# A nanobody against a PIN domain protein

Our target was a PIN domain-containing protein from Nitrososphaerota. The site was a patch of helices, loops and a short stretch of strand, with hydrophobic side chains bordered by charged ones.

The target sequence: MQVLCDTSFLMVLVEKPIKYIDRVEHEFGRLDFIVPEIVVDELRRLAEKAGPKRAMMAKTAIEVVGAKFKQVQVPEAAHVDDAIVEYATENKCAVATIDTNLRRRLIANQVLVLTLSRDRLVVANPNLG

The starting nanobody: EVQLVESGGGVVQPGGSLRLSCAASGFTFSDSDMSWVRQAPGKGPEWVSSIFSKGGPTLYADSVKGRFTISRDNSKNTLYLQMNSLRPEDTALYYCARDSGDTISVFFVEKLDHSSQGTLVTVSS

Backbone model:
């Protein structure tokens, strides 16, 4: 199952390993994490304009994405969240995010959402449909 | 058979330095992401640092950033951890771990394999 990562998820992922991926994969099968190029552009802006800690996390995330993640091109939109919702709906992929507003939009569009409870990977909408 | 053998631990005063080594065999070291994990007495395992198969990028726990440096020599199948400005809270058994081979396995605790003996670091006056 493809899982589209947003900026919020990638920023947490580079700080420390997360737990319970095996539990999620037992239920939903192998997770294949992918990154939209528009999210990489957002990380670049954070690396330039955020405070020192967030800028460093963003710089690290950019390097990690380039080294380890498949990047996908999504249709351009005025807002990154709009592009993510459209791509995930059309391609029937899951989204990994900790952003509450994006999560609500994804659930409303019947998109499977993976999120974090502290350092644990959890499914936000386990009864999809 | 996969083998990971740590060395370089010892007793050191606060502010001191140690360099840990991890000798790897039984797998293609240059294709594996590698991590250091530590376990203090009476505590669970704590991730310390990771390095990708080609020597970068590197990742560090907040508690060790600026003090520890992870590195690797793929020609020698060896992983290193340079530990500077050591503190009593760095006292732990240190293990190296390899990923399970997935692209992003290093980011998931269950995907790290650290069944080795480890090397003990004690930081005390």
């Amino acid at each position: 199952m493809q899982v589209l990562c947003d900026t919020s998820f990638l920023m947490v992922l580079v700080e420390k390993p997360i737990k319970y991926i095996d539990r999620v994969e037992h239920e939903f099968g192998r997770l294949d994490f992918i990154v939209p190029e528009i999210v990489v552009d957002e990380l670049r802006r954070l690396a330039e304009k955020a405070g020192p800690k967030r800028a460093m996390m963003a710089k690290t995330a950019i390097e990690v994405v380039g080294a380890k993640f498949k990047q996908v091109q999504v249709p351009e939109a005025a807002h990154v969240d709009d592009a993510i919702v459209e791509y995930a709906t059309e391609n029937k992929c899951a989204v990994a995010t900790i952003d509450t507003n994006l999560r609500r939009r994804l659930i409303a569009n019947q998109v499977l959402v993976l999120t974090l409870s502290r350092d644990r990977l959890v499914v936000a909408n386990p009864n999809l449909g | 058979e996969v083998q990971l053998v740590e060395s370089g631990g010892g007793v050191v005063q606060p502010g001191g330095s140690l360099r840990l080594s991890c000798a790897a065999s039984g797998f293609t070291f240059s294709d594996s992401d590698m991590s250091w994990v530590r376990q203090a007495p009476g505590k669970g395992p704590e991730w310390v640092s990771s390095i990708f198969s080609k020597g970068g990028p590197t990742l560090y726990a907040d508690s060790v950033k600026g003090r520890f440096t992870i590195s690797r020599d793929n020609s020698k199948n060896t992983l290193y951890l340079q530990m500077n400005s050591l503190r009593p809270e760095d006292t732990a058994l240190y293990y190296c771990a390899r990923d399970s081979g997935d692209t992003i396995s290093v980011f998931f605790v269950e995907k790290l394999d650290h069944s080795s003996q480890g090397t003990l670091v004690t930081v005390s006056s």

Residues are numbered sequentially along each chain, rather than by an antibody convention. Every structure here, and every gain, loss or tie, was a computational estimate and not a measurement.

At the outset, the binder's long CDR3 loop laid I104, F107 and F108 across target L13, I18, I21, F33, V64 and F69. Binder W47, F52 and P57 touched the flanks. Salt bridges joined binder D33 to target K68, binder D102 to target R30, and binder K111 to target D22 and E25. A script chose the mutations, making each variant from the best design so far, which I'll call the incumbent.

## F108->W + E110->W

Relative to the starting design, F108->W + E110->W made a far poorer predicted binder. F108 had nestled against target I18, I21 and F33, while binder E110 had hydrogen-bonded to the backbone of target Y20. The variant could not be placed reliably on the target. Perhaps the tryptophans were too bulky, but we cannot blame either individually.

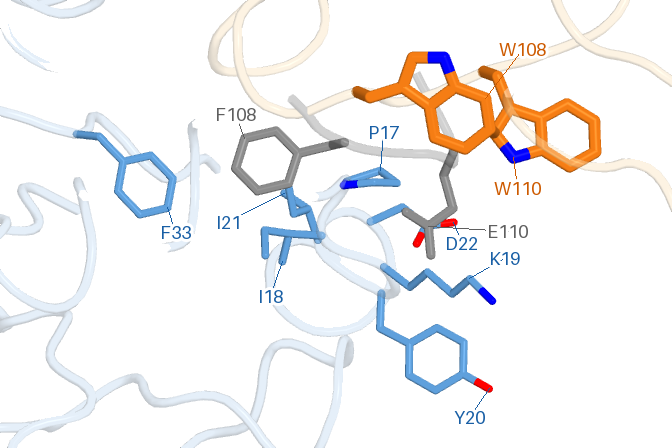
F108->W + E110->W near target I18, Y20, I21 and F33, with old side chains in gray, new ones in orange and target residues in blue. Each close-up shows one of several predicted models, with close polar atoms joined by dashes; the discussion ignores those that don't recur across predictions.

## V109->P

The V109->P substitution was about neutral for predicted affinity. Valine had touched target P17 and K19 and shared a backbone hydrogen bond with target I18. Proline, which lacks an amide hydrogen, kept only the P17 contact. Binder E110 gained hydrogen bonds to the backbone of target I21 and D22, which may have compensated. A tie left the incumbent in place.

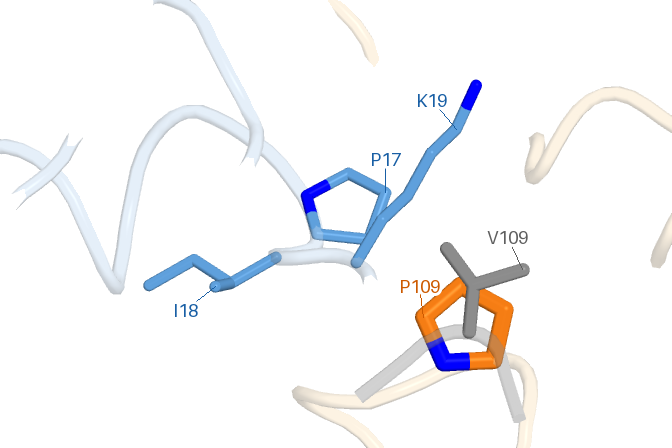
V109->P beside target P17, I18 and K19.

## V109->D

Checked in silico, V109->D looked like a wash and was not kept. Aspartate gave up target P17 but retained the backbone bond to target I18 and the contact with K19. Binder E110 added a hydrogen bond to the backbone of target I21. Position 109 thus seemed tolerant even of a charge, although no salt bridge to the nearby lysine appeared.

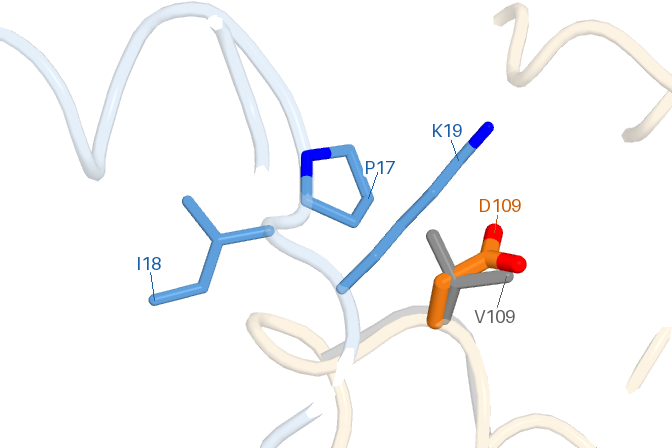
V109->D with target P17, I18 and K19.

## F52->D

With F52->D, the binder was expected to grip far worse. Phenylalanine had covered V64, A67 and K68 on a target helix, and the variant yielded no trustworthy bound arrangement. You might think an acid would suit that lysine, but a short, charged side chain was probably a poor partner for the nonpolar valine and alanine beside it.

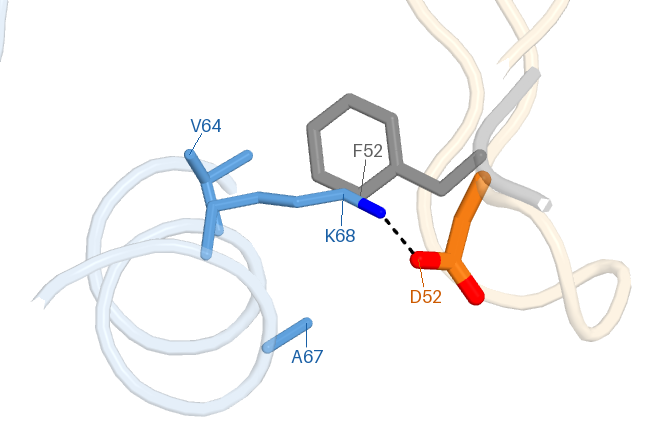
F52->D near target V64, A67 and K68.

## D33->A + T103->V

The computed effect of D33->A + T103->V was reduced target engagement. Binder D33 had formed a salt bridge with target K68, which alanine only grazed. At binder position 103, valine leaned on that same lysine, as threonine had. The lost charge pair was the likelier cause, though this variant alone could not separate the mutations.

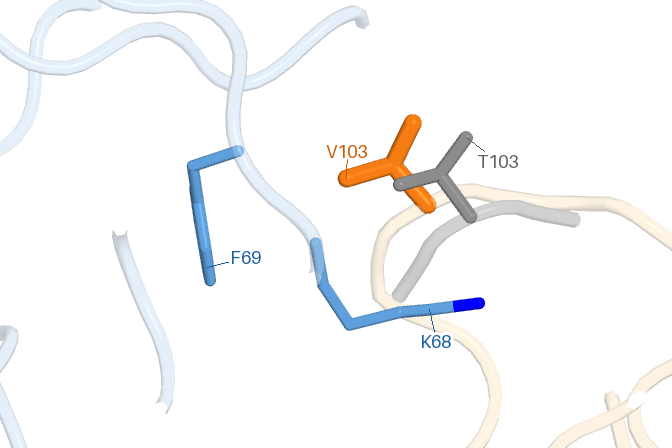
T103->V beside target K68 and F69.

## D33->Q + P57->D

Against the incumbent, still the starting design, D33->Q + P57->D gave a much poorer predicted binder. No dependable complex emerged, so we can reason only from the old contacts. Glutamine removed the charge that had paired with target K68. Aspartate put an acid where proline had rested on target E63 and V64, possibly repelling that glutamate.

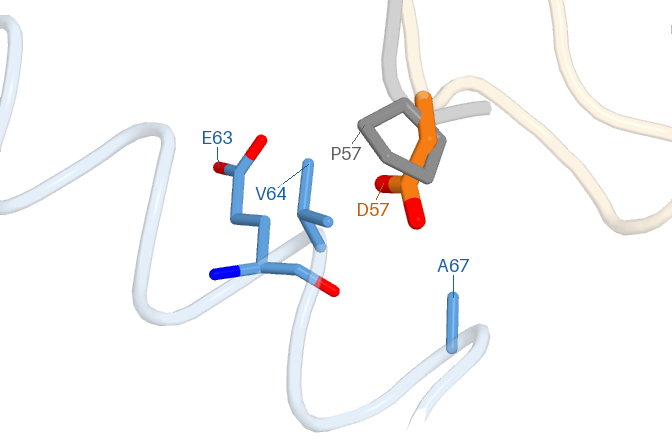
P57->D near target E63, V64 and A67, with the variant laid onto the earlier design's pose.

## T103->Y + I104->L

The T103->Y + I104->L substitutions enhanced predicted affinity, and this variant became the incumbent. Threonine had simply rested against target K68, whereas tyrosine hydrogen-bonded to the backbone of target F33 and K68. Leucine kept isoleucine's partners, target F33, K68 and F69. Tyrosine's longer reach was an appealing explanation, but a better fit of leucine could also have contributed, so the credit went to the pair.

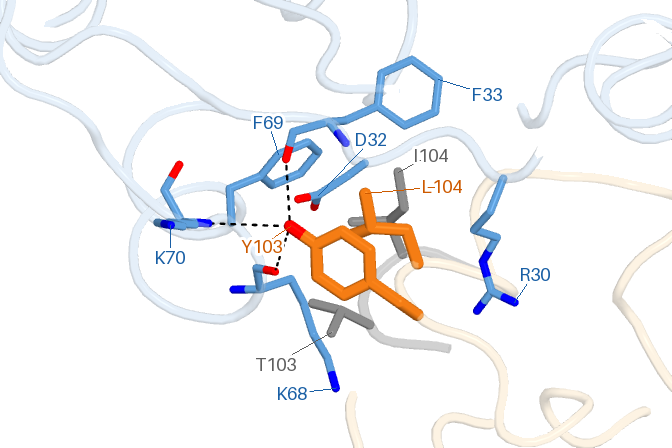
T103->Y + I104->L among target R30, D32, F33, K68, F69 and K70.

## F52->I + K111->A

In silico, F52->I + K111->A came out about even with the new incumbent and was not adopted. Isoleucine kept the contact with target K68 but lost V64 and A67. Alanine gave up the lysine's packing on target I21 and its salt bridges to D22 and E25. The contacts did not explain why so much loss cost so little, although exposed salt bridges often contribute only modestly.

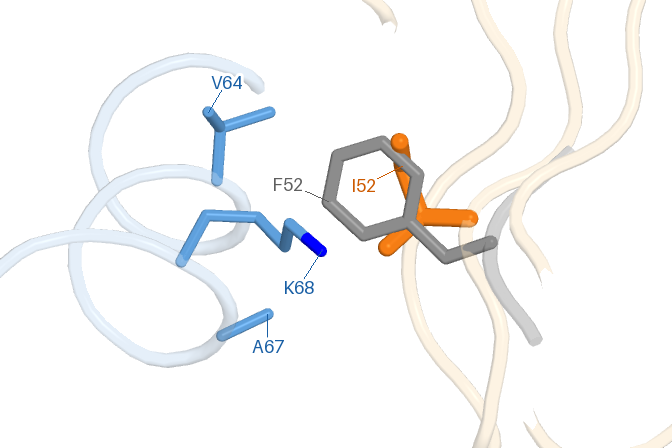
F52->I alongside target V64, A67 and K68.

## F108->L + V109->L

With F108->L + V109->L, the modelled grip was far worse. Binder L108 still met target I18 and I21 but no longer reached F33. Binder L109 only brushed target P17, I18 and K19, without the backbone bond. Farther away, binder W47 lost target E15 and K16, and binder D62 lost a salt bridge to target K53. Together, the mutations may have unseated the loop and shifted the rest of the binder.

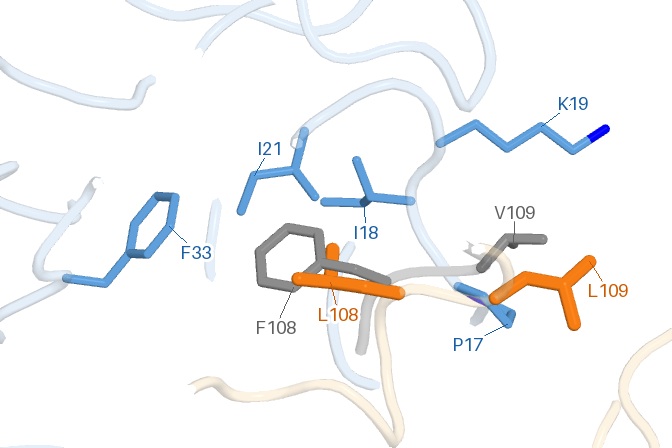
F108->L + V109->L with target P17, I18, K19, I21 and F33.

## F107->R

Predicted target engagement fell sharply with F107->R. Phenylalanine had sat among target L13, V64 and F69. Arginine kept the backbone bond to target I18, lay along L13, K16 and P17, and hydrogen-bonded to the backbone of L13 and K16, but it left V64 and F69 behind. Binder W47 and P57 also lost contacts. New polar bonds apparently could not replace a ring in a hydrophobic pocket.

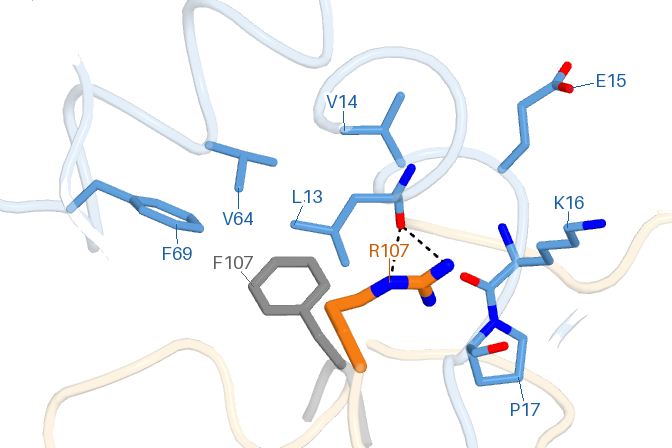
F107->R amid target L13, K16, P17, V64 and F69.

## E110->R + K111->Q

Compared with the incumbent, E110->R + K111->Q made a far weaker computed binder. Arginine took over the lysine's partners, touching target I21 and pairing with D22 and E25, while glutamine found no lasting contact. Gone were the glutamate's hold on target K19 and Y20, including its hydrogen bond, and binder W47's contacts with target E15 and K16. Matching charges seemed insufficient to offset those losses.

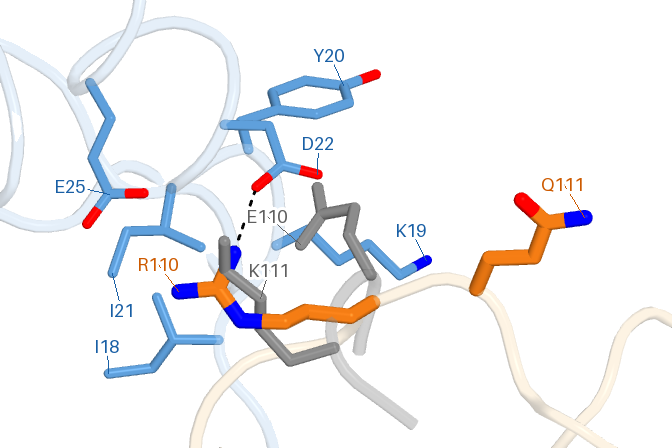
E110->R + K111->Q facing target K19, Y20, I21, D22 and E25.

## V109->M

The V109->M substitution raised predicted affinity and joined Y103 and L104 in the incumbent. Like valine, methionine touched target P17 and K19 and kept the backbone bond to I18. Elsewhere, binder E110 stopped pressing against target D22. These contacts did not clearly explain the gain. A longer, flexible side chain may have fitted the target loop better, or eased the two acids apart.

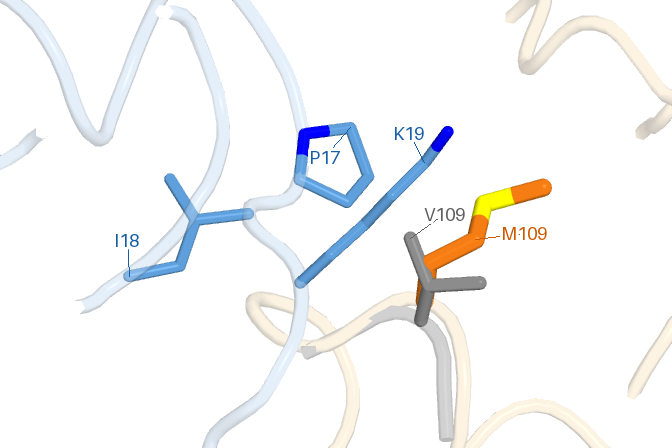
V109->M against target P17, I18 and K19.

## D33->A

Checked computationally on its own, D33->A looked like a major downgrade. The salt bridge with target K68 vanished, alanine made no stable contact, and no other contacts changed. That pointed to the charge pair as an important anchor. The drop was larger than when this mutation accompanied T103->V, but the incumbent had changed in between.

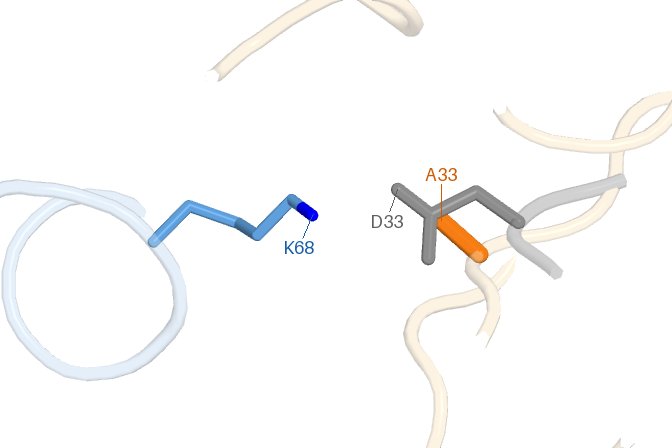
D33->A next to target K68.

## F108->M

With F108->M, the binder was predicted to hold the target far less well. Where the ring had engaged target I18, I21 and F33, methionine merely skimmed I18, and binder K111 also lost its contact with target I21. Hydrophobic character alone was apparently not enough here. The patch seemed to favor phenylalanine's particular size and flat shape.

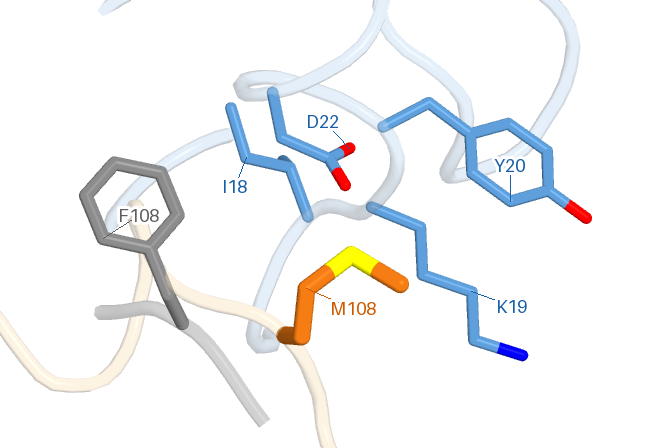
F108->M near target I18, K19, Y20 and D22, with the old binder laid onto the new pose.

## F52->Y

The effect of F52->Y on modelled engagement was a large reduction. Tyrosine met the same target residues, V64, A67 and K68, so the local contacts offered no explanation. Elsewhere, binder L59 lost its contact with target V14, and binder E110 again pressed on target D22. Since isoleucine had been tolerated in a paired variant and aspartate had fared badly, the polar hydroxyl was a plausible culprit.

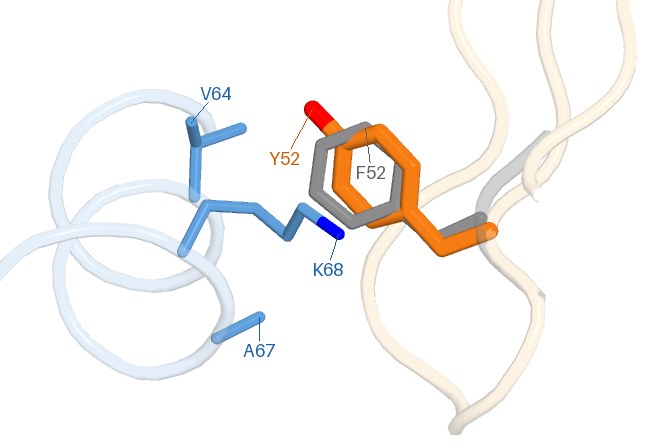
F52->Y beside target V64, A67 and K68.

## L59->A

Relative to the incumbent, L59->A made a much poorer predicted binder. Leucine had rested on target V14, whereas alanine scarcely reached V14 or E15. Binder F52 also lost target A67, binder M109 lost target P17, and binder E110 moved against target D22. Although binder D62 escaped the like charge of target E15, that did not rescue the variant. Leucine's bulk may have helped seat the wider interface.

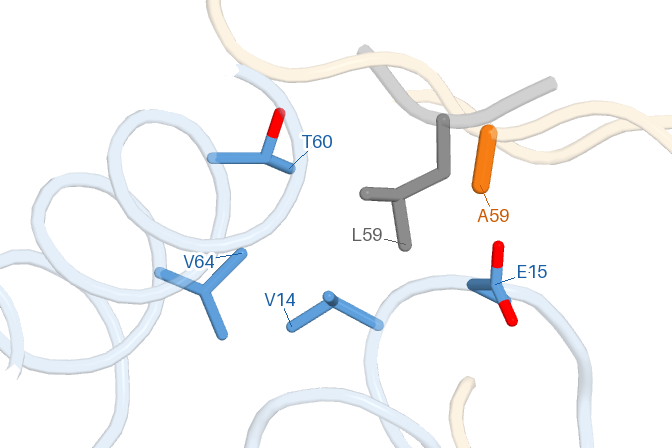
L59->A near target V14, E15, T60 and V64.

## E110->Y + K111->N

The E110->Y + K111->N substitutions greatly reduced predicted affinity. Tyrosine touched only target I21, giving up the glutamate's hydrogen bonds to the backbone of Y20 and I21. Asparagine kept none of the lysine's contacts. Binder W47, L104 and F107 lost some packing, despite a new salt bridge from binder K65 to target E15. Because K111->A had been tolerated alongside F52->I, suspicion fell on position 110, though it was never mutated alone.

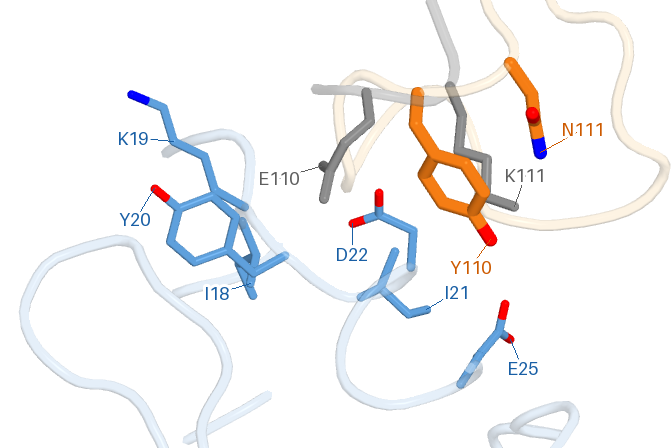
E110->Y + K111->N with target K19, Y20, I21, D22 and E25.

## The mutations carried forward

The best design overall carried T103->Y + I104->L + V109->M. It was predicted to bind far better than the start, and its interface was modelled with confidence.

Its sequence: EVQLVESGGGVVQPGGSLRLSCAASGFTFSDSDMSWVRQAPGKGPEWVSSIFSKGGPTLYADSVKGRFTISRDNSKNTLYLQMNSLRPEDTALYYCARDSGDYLSVFFMEKLDHSSQGTLVTVSS

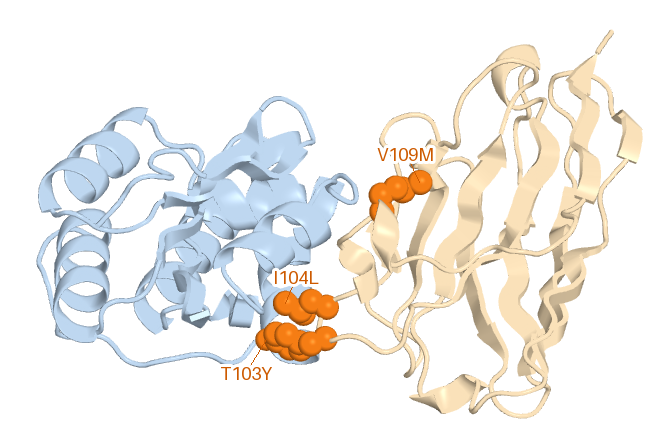
The whole final complex, with the target in pale blue, the binder in pale orange and the side chains of T103->Y + I104->L + V109->M as orange spheres.

## What this target wanted

So what did the predictions favor? At the center, they favored phenylalanines at binder positions 107 and 108, the first against target L13, V64 and F69, the second against target I18, I21 and F33. Beside them, the preferred pair was binder Y103 and L104, with the tyrosine still bonded to the backbone of target F33 in the final model. Binder position 109 was more permissive, but methionine did best, with its backbone bond to target I18 intact.

Around that center, the predictions favored an acid at binder position 33 for target K68, a nonpolar side chain at binder 52, and leucine's bulk at binder 59 for target V14. They also leaned toward keeping binder E110 bonded to the target backbone, while binder K111 seemed more dispensable, though both inferences rested on paired mutations.

The changes to avoid, on these predictions, were putting charge into the hydrophobic center, replacing the ring at binder 108, adding polarity at binder 52, trimming binder D33 or L59 to alanine, and trading the loop's hydrogen bonds to the target backbone for salt bridges at the edge.